Biochemist: The target is an ArsR family transcriptional regulator from Candidatus Lokiarchaeota: MHRTNMKLENLRLDLLKALSDETRLKLLEFLRHGNEICVCDIEKVFDKTQSTLSRHLKTLTQAGILESRRDGNKKLFKVKDTQIFKLLAVVDNLIKRNERFKKIVELQQKI

The starting antibody Fv, numbered sequentially along each chain, is: VH: QVQLVESGGGVVQPGGSLRLSCAASGFTFSDYNMHWVRQVPGKGLEWVAIIWYDGSNKYYADSVQGRFTISRDNSKKTLFLRMNSLRAEDTAVYYCAKEGEGGNDFDYWGQGTLVTVSS VL: DIQMTQSPSTLSASVGDRVTITCRASQGIYFYLAWYQQKPGKAPKLLIYKAIFLHSGVPSRFSGSGSGTEFTLTITSLQPEDFATYYCQQNEGLFTFGQGTKVEIK

Modelled complex:
């Protein structure tokens, strides 16, 4: 039960699904360059319940995008590998190839 | 550690030109977007311009669009602001600012250089 | 343009007081807000970024809160070195500063 034979296409799909959510993308922008933080502090900034935020953080962690550790009774989260932001930058560049969106991307790119 | 030192300010007549410089040290200059921010003495802060880390994109406040040009030389770790067609309302202290790790905040500022536009 | 309005414009306080400064955005800016401190004759210093994170070296008596359109900077137990002008700045769409809040000795 500890180990399964993972196919690349399923791992790729899990990663892309984890990124396909407005709240999870905002969480990544929030945690970019940030220290470790608990859901209780994230809740102060996001208009979402703690249970909703915990679910999003779990999804990102299970996809290998975030990592967590316990500090007492708190679970702390941070970005595991900053390469995820290079991936998002490539996404933005692809969107920018459409002239309708080029200026929007140039003005709004956070990553 | 991180240092930003502006120079090139002075007194100039309306319609004149100046070129400001900002020497950077203590960080990898080519990794960060850079900004100019100005402040009329005794007044608030006004953002002026941004240039991306690689020089690829530049944006300006409406008040200076078409008159000011931001540029950078990454090999010399220097930021520039060329100001043309200067007006009295451009009188201000001009700060060089480094964009922070969190993006689009200004984590380090220079001491500023005064530009006075008067007849 | 996203306009930033600070209140109050001037605040008188004593050492040891709890000080609260409010910044309101003309439209939603999520968490894209920073706070700066500026003393006379000096450049601004970053205090807080992304609404709640303390910049390196900033004392823990400073804290930020809020999201969307309303944000608060709080100083618990004001110190003599905290008498200064404070600015908020949004970075959701380009960059706009609040007009500043001067915290002065009572």
């Amino acid at each position: 039960m500890h180990r399964t034979n993972m196919k690349l296409e399923n791992l790729r799909l899990d990663l892309l699904k984890a990124l396909s959510d407005e709240t999870r993308l905002k969480l990544l922008e929030f945690l970019r360059h940030g220290n470790e933080i608990c859901v209780c502090d994230i809740e102060k900034v996001f208009d979402k319940t703690q249970s909703t935020l915990s679910r999003h953080l779990k999804t990102l962690t299970q996809a290998g995008i975030l990592e967590s550790r316990r500090d007492g009774n708190k679970k702390l989260f941070k970005v595991k590998d900053t390469q995820i932001f290079k991936l998002l930058a490539v996404v933005d560049n692809l969107i920018k190839r459409n002239e309708r969106f080029k200026k929007i991307v140039e003005l709004q790119q956070k990553i | 550690q991180v240092q930003l030192v502006e120079s090139g300010g002075g007194v100039v007549q309306p319609g004149g030109s100046l070129r400001l410089s900002c020497a950077a040290s203590g960080f990898t200059f080519s990794d960060y977007n850079m900004h100019w921010v100005r402040q009329v003495p005794g007044k608030g802060l006004e953002w002026v311009a941004i240039i991306w880390y690689d020089g690829s994109n530049k944006y300006y406040a409406d008040s200076v669009q078409g008159r000011f040009t931001i540029s950078r030389d990454n090999s010399k770790k220097t930021l520039f602001l060329r100001m043309n067609s200067l007006r009295a309302e451009d009188t201000a202290v001009y700060y060089c600012a480094k964009e922070g790790e969190g993006g689009n905040d200004f984590d380090y500022w220079g001491q500023g250089t005064l530009v006075t536009v008067s007849s | 343009d996203i306009q930033m309005t600070q209140s109050p414009s001037t605040l008188s306080a004593s050492v040891g007081d709890r000080v609260t400064i409010t910044c309101r955005a003309s439209q939603g800016i999520y968490f894209y807000l920073a706070w700066y401190q500026q003393k006379p004759g000096k450049a601004p210093k970053l205090l807080i970024y992304k609404a709640i994170f303390l910049h390196s070296g900033v004392p823990s008596r400073f804290s930020g809160s809020g999201s969307g359109t309303e944000f608060t900077l709080t100083i618990t137990s004001l110190q003599p070195e905290d008498f200064a002008t404070y600015y908020c700045q949004q970075n959701e769409g380009l960059f706009t500063f609040g007009q500043g809040t001067k915290v002065e000795i009572k």

Structural biologist: All structures and shifts in binding here are computed, and none has been checked by experiment.

Biochemist: The first candidate is VL G93V, at a CDR-L3 glycine with no stable target contact. How does it fare?

Structural biologist: It is more likely to bind, by the model, and becomes the parent. Val93 only grazes target Lys110, and VL Ser67 loses its hydrogen bond to target Val45's backbone. The contacts don't explain the gain, though valine may stiffen the loop.

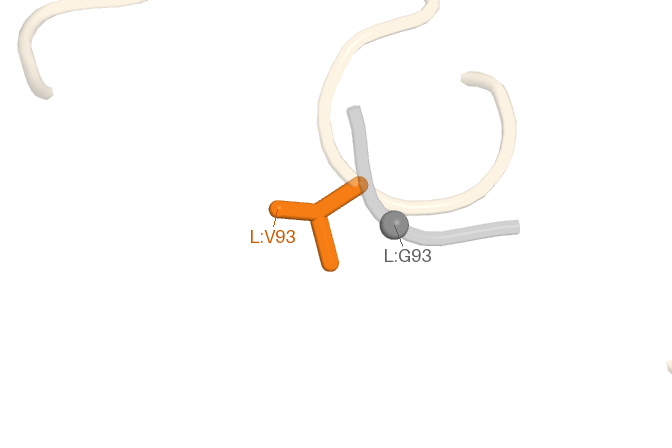
VL G93V, with the old side chain gray and the new orange; target residues, blue in close-ups, are too distant to appear. These views use one predicted model apiece and draw its polar contacts as dashes; a bond that most other predictions lack is treated as absent in the text.

Biochemist: What about VL Y30D with F95Y? Tyr30 rests against target Lys26, while Phe95 has no lasting contact.

Structural biologist: Predicted binding becomes far less likely. The model cannot place this antibody reliably, so there are no contacts to interpret.

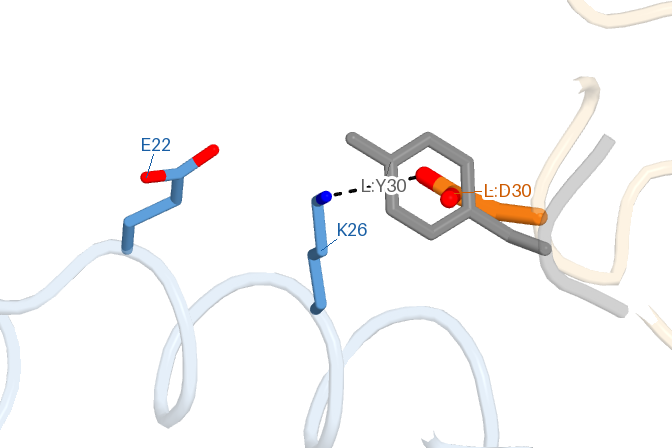
VL Y30D beside target Glu22 and Lys26.

Biochemist: Next is VH E101T with VL F31M, Y49E and F53Y. Glu101's backbone hydrogen-bonds to target His33, and Tyr49 bonds to target Asn35. Phe31 lies against the target's Glu29, Phe30, Val45 and Phe46, and Phe53 against its Phe30, Asn35 and Ile37.

Structural biologist: This one is much less likely to bind, by the model, and has no dependable pose. Altering three aromatics around a largely hydrophobic patch may be too disruptive.

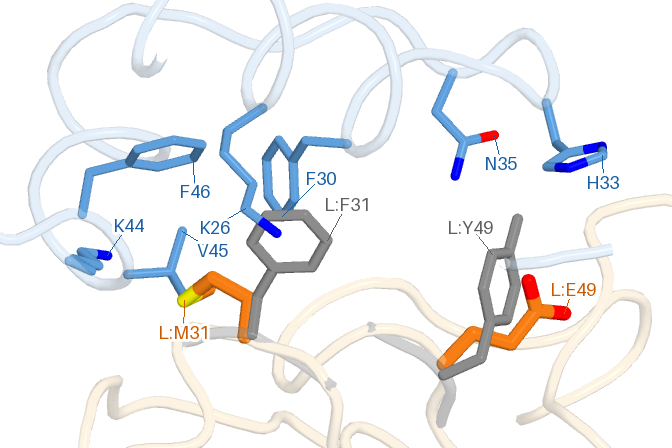
VL F31M and Y49E, overlaid on the parent's pose, with target Lys26, Phe30, His33, Asn35, Lys44, Val45 and Phe46.

Biochemist: And VH Y53S and G103S with VL Y30G and V93I? The old residues brush target Ile111, His33 and Lys110, apart from Tyr30, which leans on Lys26.

Structural biologist: The prediction hardly moves, so the parent stays. Both serines and Gly30 lack steady contacts, while Ile93 meets target Gln108. VH Asn104 and VL Ser67 gain hydrogen bonds and VL Lys50 loses one, so gains and losses may cancel.

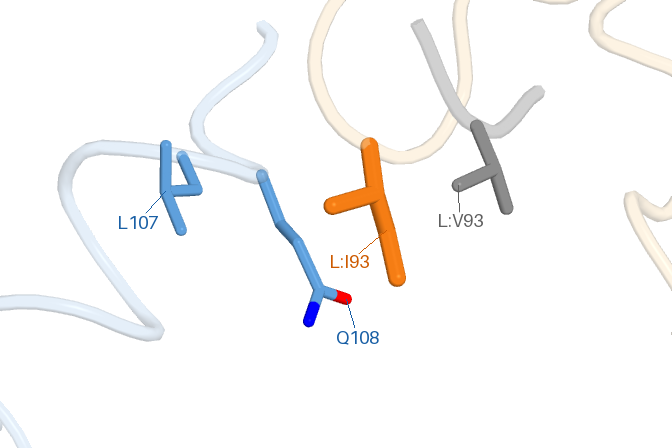
VL V93I near target Leu107 and Gln108.

Biochemist: Take VH E99Q with VL Y30D, A51I and E92K. Glu99 and Ala51 skim target Ile111 and Val45, respectively. Tyr30 sits on Lys26, and Glu92's backbone bonds to Lys110.

Structural biologist: The model rates binding more likely, and all four changes carry forward. Asp30 forms a salt bridge with Lys26, pairing opposite charges. Gln99 and Ile51 keep the same light contacts, while Lys92 loses the backbone bond and grazes target Leu107. The bridge plausibly helps, but it isn't isolated, and Y30D fared badly in different company.

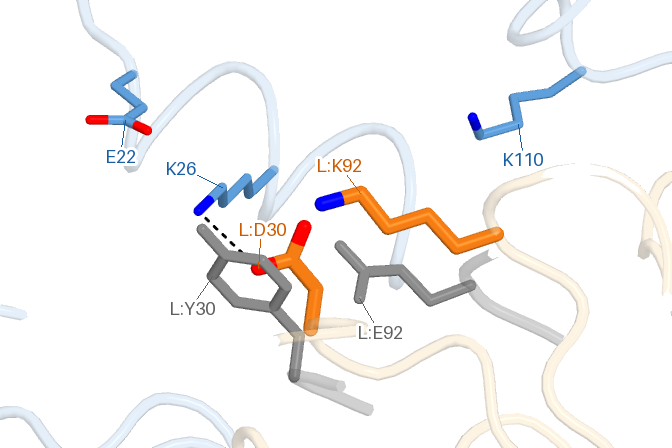
VL Y30D and E92K with target Glu22, Lys26 and Lys110.

Biochemist: How about VH Y53V and VL K92N? Tyr53 has no steady contact here, and Lys92 just reaches target Leu107.

Structural biologist: By the model, it is about as likely to bind as the parent, which remains. Val53 stays clear of the target and Asn92 merely brushes Lys110, suggesting neither position contributes much.

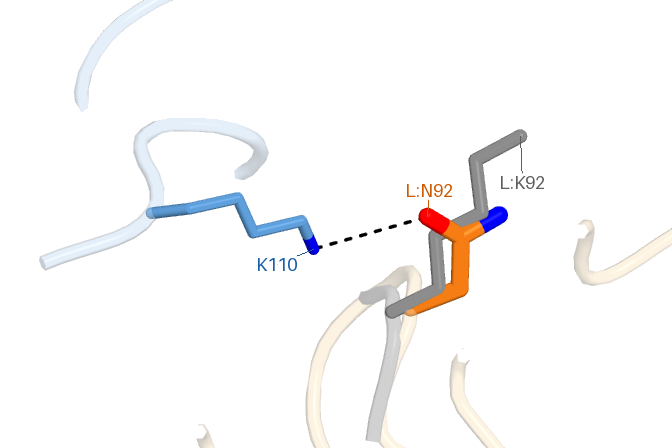
VL K92N near target Lys110.

Biochemist: Now VH N33G and Y53F with VL F31L and I51V. Asn33 and Ile51 lightly touch target Ile111 and Val45, and Tyr53 has no stable partner. Phe31 covers the target's Lys26, Glu29, Phe30 and Phe46.

Structural biologist: The computed chance of binding drops sharply, and no trustworthy pose emerges. Losing Phe31's broad, flat ring is one suspect among four.

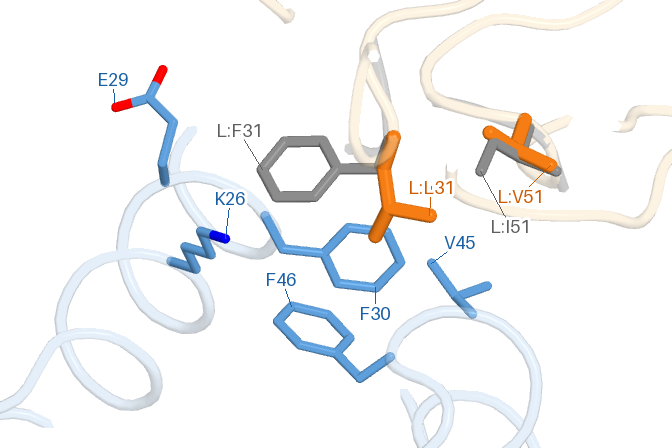
VL F31L and I51V, superimposed on the parent's pose, with target Lys26, Glu29, Phe30, Val45 and Phe46.

Biochemist: What happens with VH N57S and VL F95Y? Asn57, in CDR-H2, grazes target Glu106, and Phe95 makes no consistent contact.

Structural biologist: Binding is more likely in the model, making this the new parent. Ser57 hydrogen-bonds to Glu106, a natural pairing of hydroxyl and carboxylate, and Tyr95 settles against Lys110. Either could help. This design contains both Y30D and F95Y, which fared so poorly together earlier, so their effect apparently depends on the surrounding residues.

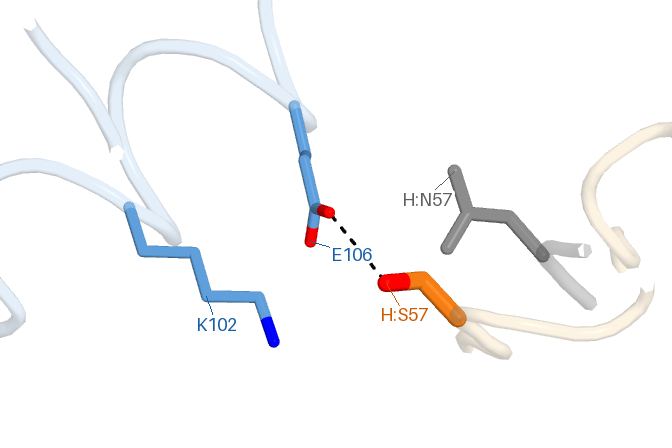
VH N57S with target Lys102 and Glu106.

Biochemist: Consider VL Y32L, K50G, K92A and L94M. Tyr32 lies against target Glu29. Lys50 bonds to that residue's backbone and rests on target Phe30. Lys92 skims Leu107, Gln108 and Lys110, and Leu94 contacts Leu107.

Structural biologist: It is far less likely to bind, the model says. Leu32 meets Lys110 instead of Glu29, and Gly50 loses the hydrogen bond and scarcely reaches Phe30. Ala92 grazes Gln108, and Met94 keeps Leu107. Releasing Glu29 and Phe30 is the probable cost.

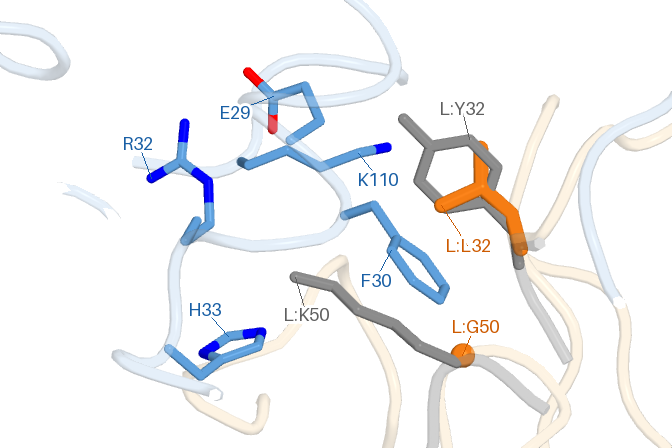
VL K50G and Y32L with target Glu29, Phe30, Arg32, His33 and Lys110.

Biochemist: And VH Y53T alone, where the tyrosine has no regular contact?

Structural biologist: Predicted binding is essentially unchanged, and the parent is kept. Threonine doesn't engage the target either, consistent with a tolerant position.

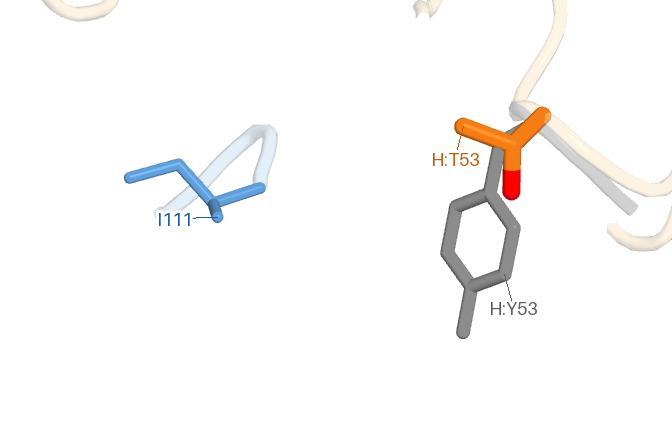
VH Y53T near target Ile111.

Biochemist: VL I51A restores the starting residue in CDR-L2, where isoleucine only brushes target Val45. What does that do?

Structural biologist: It makes binding less likely, by the model. Ala51 loses that touch, although VL Phe31, Tyr49 and Lys50 gain contacts. The contacts alone don't account for the decline; isoleucine's bulk may support the loop beside Val45.

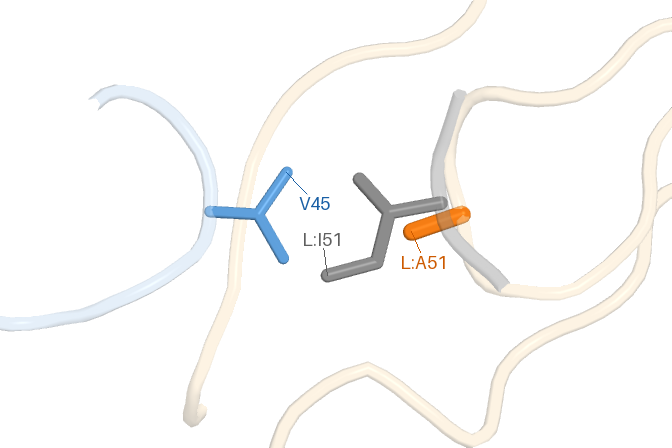
VL I51A beside target Val45.

Biochemist: Next comes VH N104Q with VL Y32R, K92F and Y95L. Asn104 and Tyr95 flank target Lys110, Tyr32 meets Glu29, and Lys92 lightly touches Leu107, Gln108 and Lys110.

Structural biologist: The model finds it neither more nor less likely to bind, so the parent holds. Gln104 and Leu95 lose their contacts, and Phe92 remains peripheral. Arg32 forms a salt bridge with Glu29 but also lies against the like-charged Lys110. That bridge, plus new hydrogen bonds from VL Tyr49 and Lys50, may offset the losses.

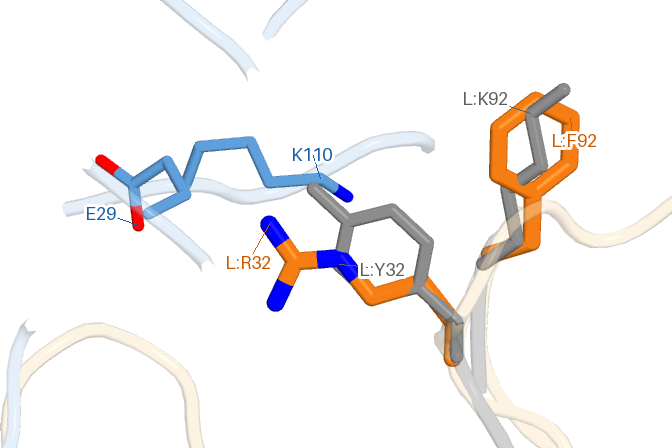
VL Y32R and K92F with target Glu29 and Lys110.

Biochemist: What of VH N33G with VL D30L, V93R and Y95P? Asn33 now bonds to target Lys110's backbone, and Asp30 pairs with Lys26. Val93 skims Leu107, Gln108 and Lys110, and Tyr95 rests on Lys110.

Structural biologist: Binding looks much less likely in the prediction. Leu30 still touches Lys26 but cannot form the salt bridge. Gly33 only grazes Ile111, Arg93 and Pro95 have no stable contacts, and VH Tyr59 stops packing against Glu106. Weakening both ends of the interface probably explains it.

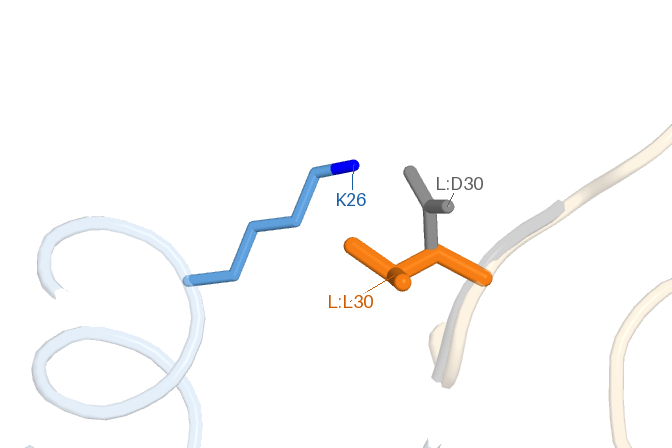
VL D30L beside target Lys26.

Biochemist: How does VL Y49W do? That framework tyrosine lies against target His33.

Structural biologist: By the model, it is less likely to bind. Trp49 keeps the His33 contact, so the cause is unclear. The larger ring may fit less well, and it lacks the hydroxyl that can reach target Asn35.

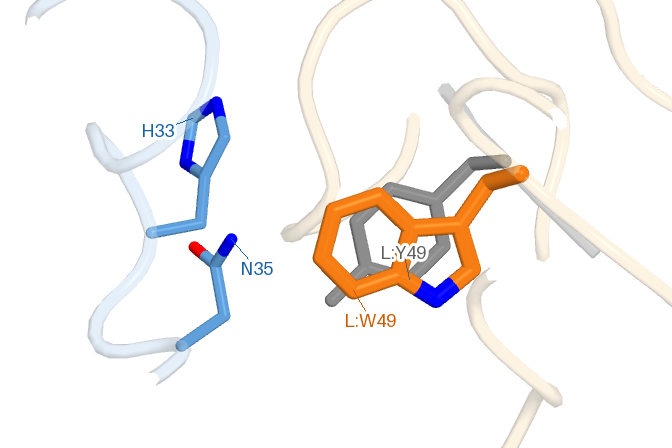
VL Y49W with target His33 and Asn35.

Biochemist: Then VH S57A and Y59F with VL D30E and F31V? Ser57 and Tyr59 both hydrogen-bond to target Glu106, and Tyr59 also contacts Lys103 and Leu107. Asp30 bridges to Lys26, and Phe31 spans the target's Lys26, Glu29, Phe30 and Phe46.

Structural biologist: The modelled likelihood of binding falls steeply, with no reliable placement. Removing both hydroxyls facing Glu106 and shrinking Phe31 could each be costly.

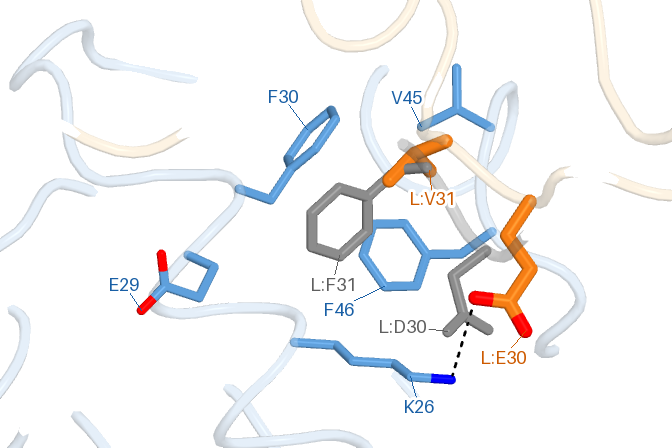
VL F31V and D30E, overlaid on the parent's pose, with target Lys26, Glu29, Phe30, Val45 and Phe46.

Biochemist: And VL F31L, Y32F, N91S and Y95S? Phe31 covers that same patch, and Tyr32 meets target Glu29. Asn91's backbone bonds to Lys110, which Tyr95 also contacts.

Structural biologist: That is far less likely to bind, by the model. Leu31 touches target Phe30, Val45 and Phe46 but gives up Lys26 and Glu29. Phe32 meets Glu29 and Lys110, Ser91 keeps the backbone bond, and Ser95 loses contact. VL Lys50 leaves Phe30 and bonds to His33. Despite small gains elsewhere, the leucine seems a poor substitute, though it isn't tested alone.

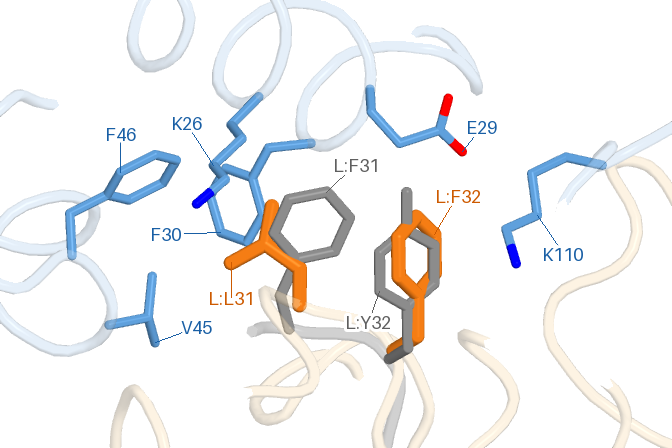
VL F31L and Y32F with target Lys26, Glu29, Phe30, Val45, Phe46 and Lys110.

Biochemist: Which design comes out best overall?

Structural biologist: The one with VH N57S and E99Q and VL Y30D, A51I, E92K, G93V and F95Y. The model places it confidently and rates it far more likely to bind than the start.

Its sequence is: VH: QVQLVESGGGVVQPGGSLRLSCAASGFTFSDYNMHWVRQVPGKGLEWVAIIWYDGSSKYYADSVQGRFTISRDNSKKTLFLRMNSLRAEDTAVYYCAKQGEGGNDFDYWGQGTLVTVSS VL: DIQMTQSPSTLSASVGDRVTITCRASQGIDFYLAWYQQKPGKAPKLLIYKIIFLHSGVPSRFSGSGSGTEFTLTITSLQPEDFATYYCQQNKVLYTFGQGTKVEIK

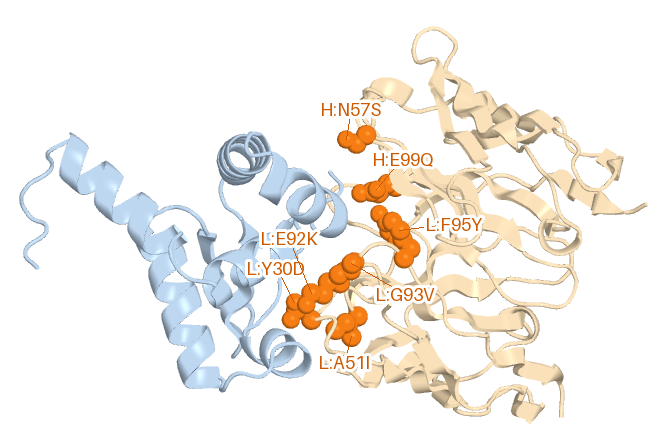
The final complex, with the target pale blue, the antibody pale orange and the side chains that differ from the start as orange spheres.

Biochemist: So what does this target want from a binder?

Structural biologist: The predictions favor a hold on two regions. Around the target's Phe30, Ile37, Val45 and Phe46, they favor aromatic and hydrophobic side chains: VL Phe31, Ile52 and Phe53, with Ile51 alongside and Tyr49 against His33. At the rim, VL Asp30 complements Lys26, while VL Tyr32 and Lys50 engage Glu29.

At the target's C-terminal end, they favor hydroxyls from VH Ser57 and Tyr59 for Glu106, and VL Leu94 against Leu107. Target Lys110 is enclosed by VH Trp52 and Asn104 and VL Tyr95, with hydrogen bonds from VH Asn33 and Gln99 and VL Asn91.

VH 53 and VL 92 appear fairly tolerant. The predictions argue against alanine at VL 51 and tryptophan at VL 49. Every candidate replacing VL Phe31 or Lys50, or VH Asn33, also fares far worse, though always alongside other changes, so those are best kept.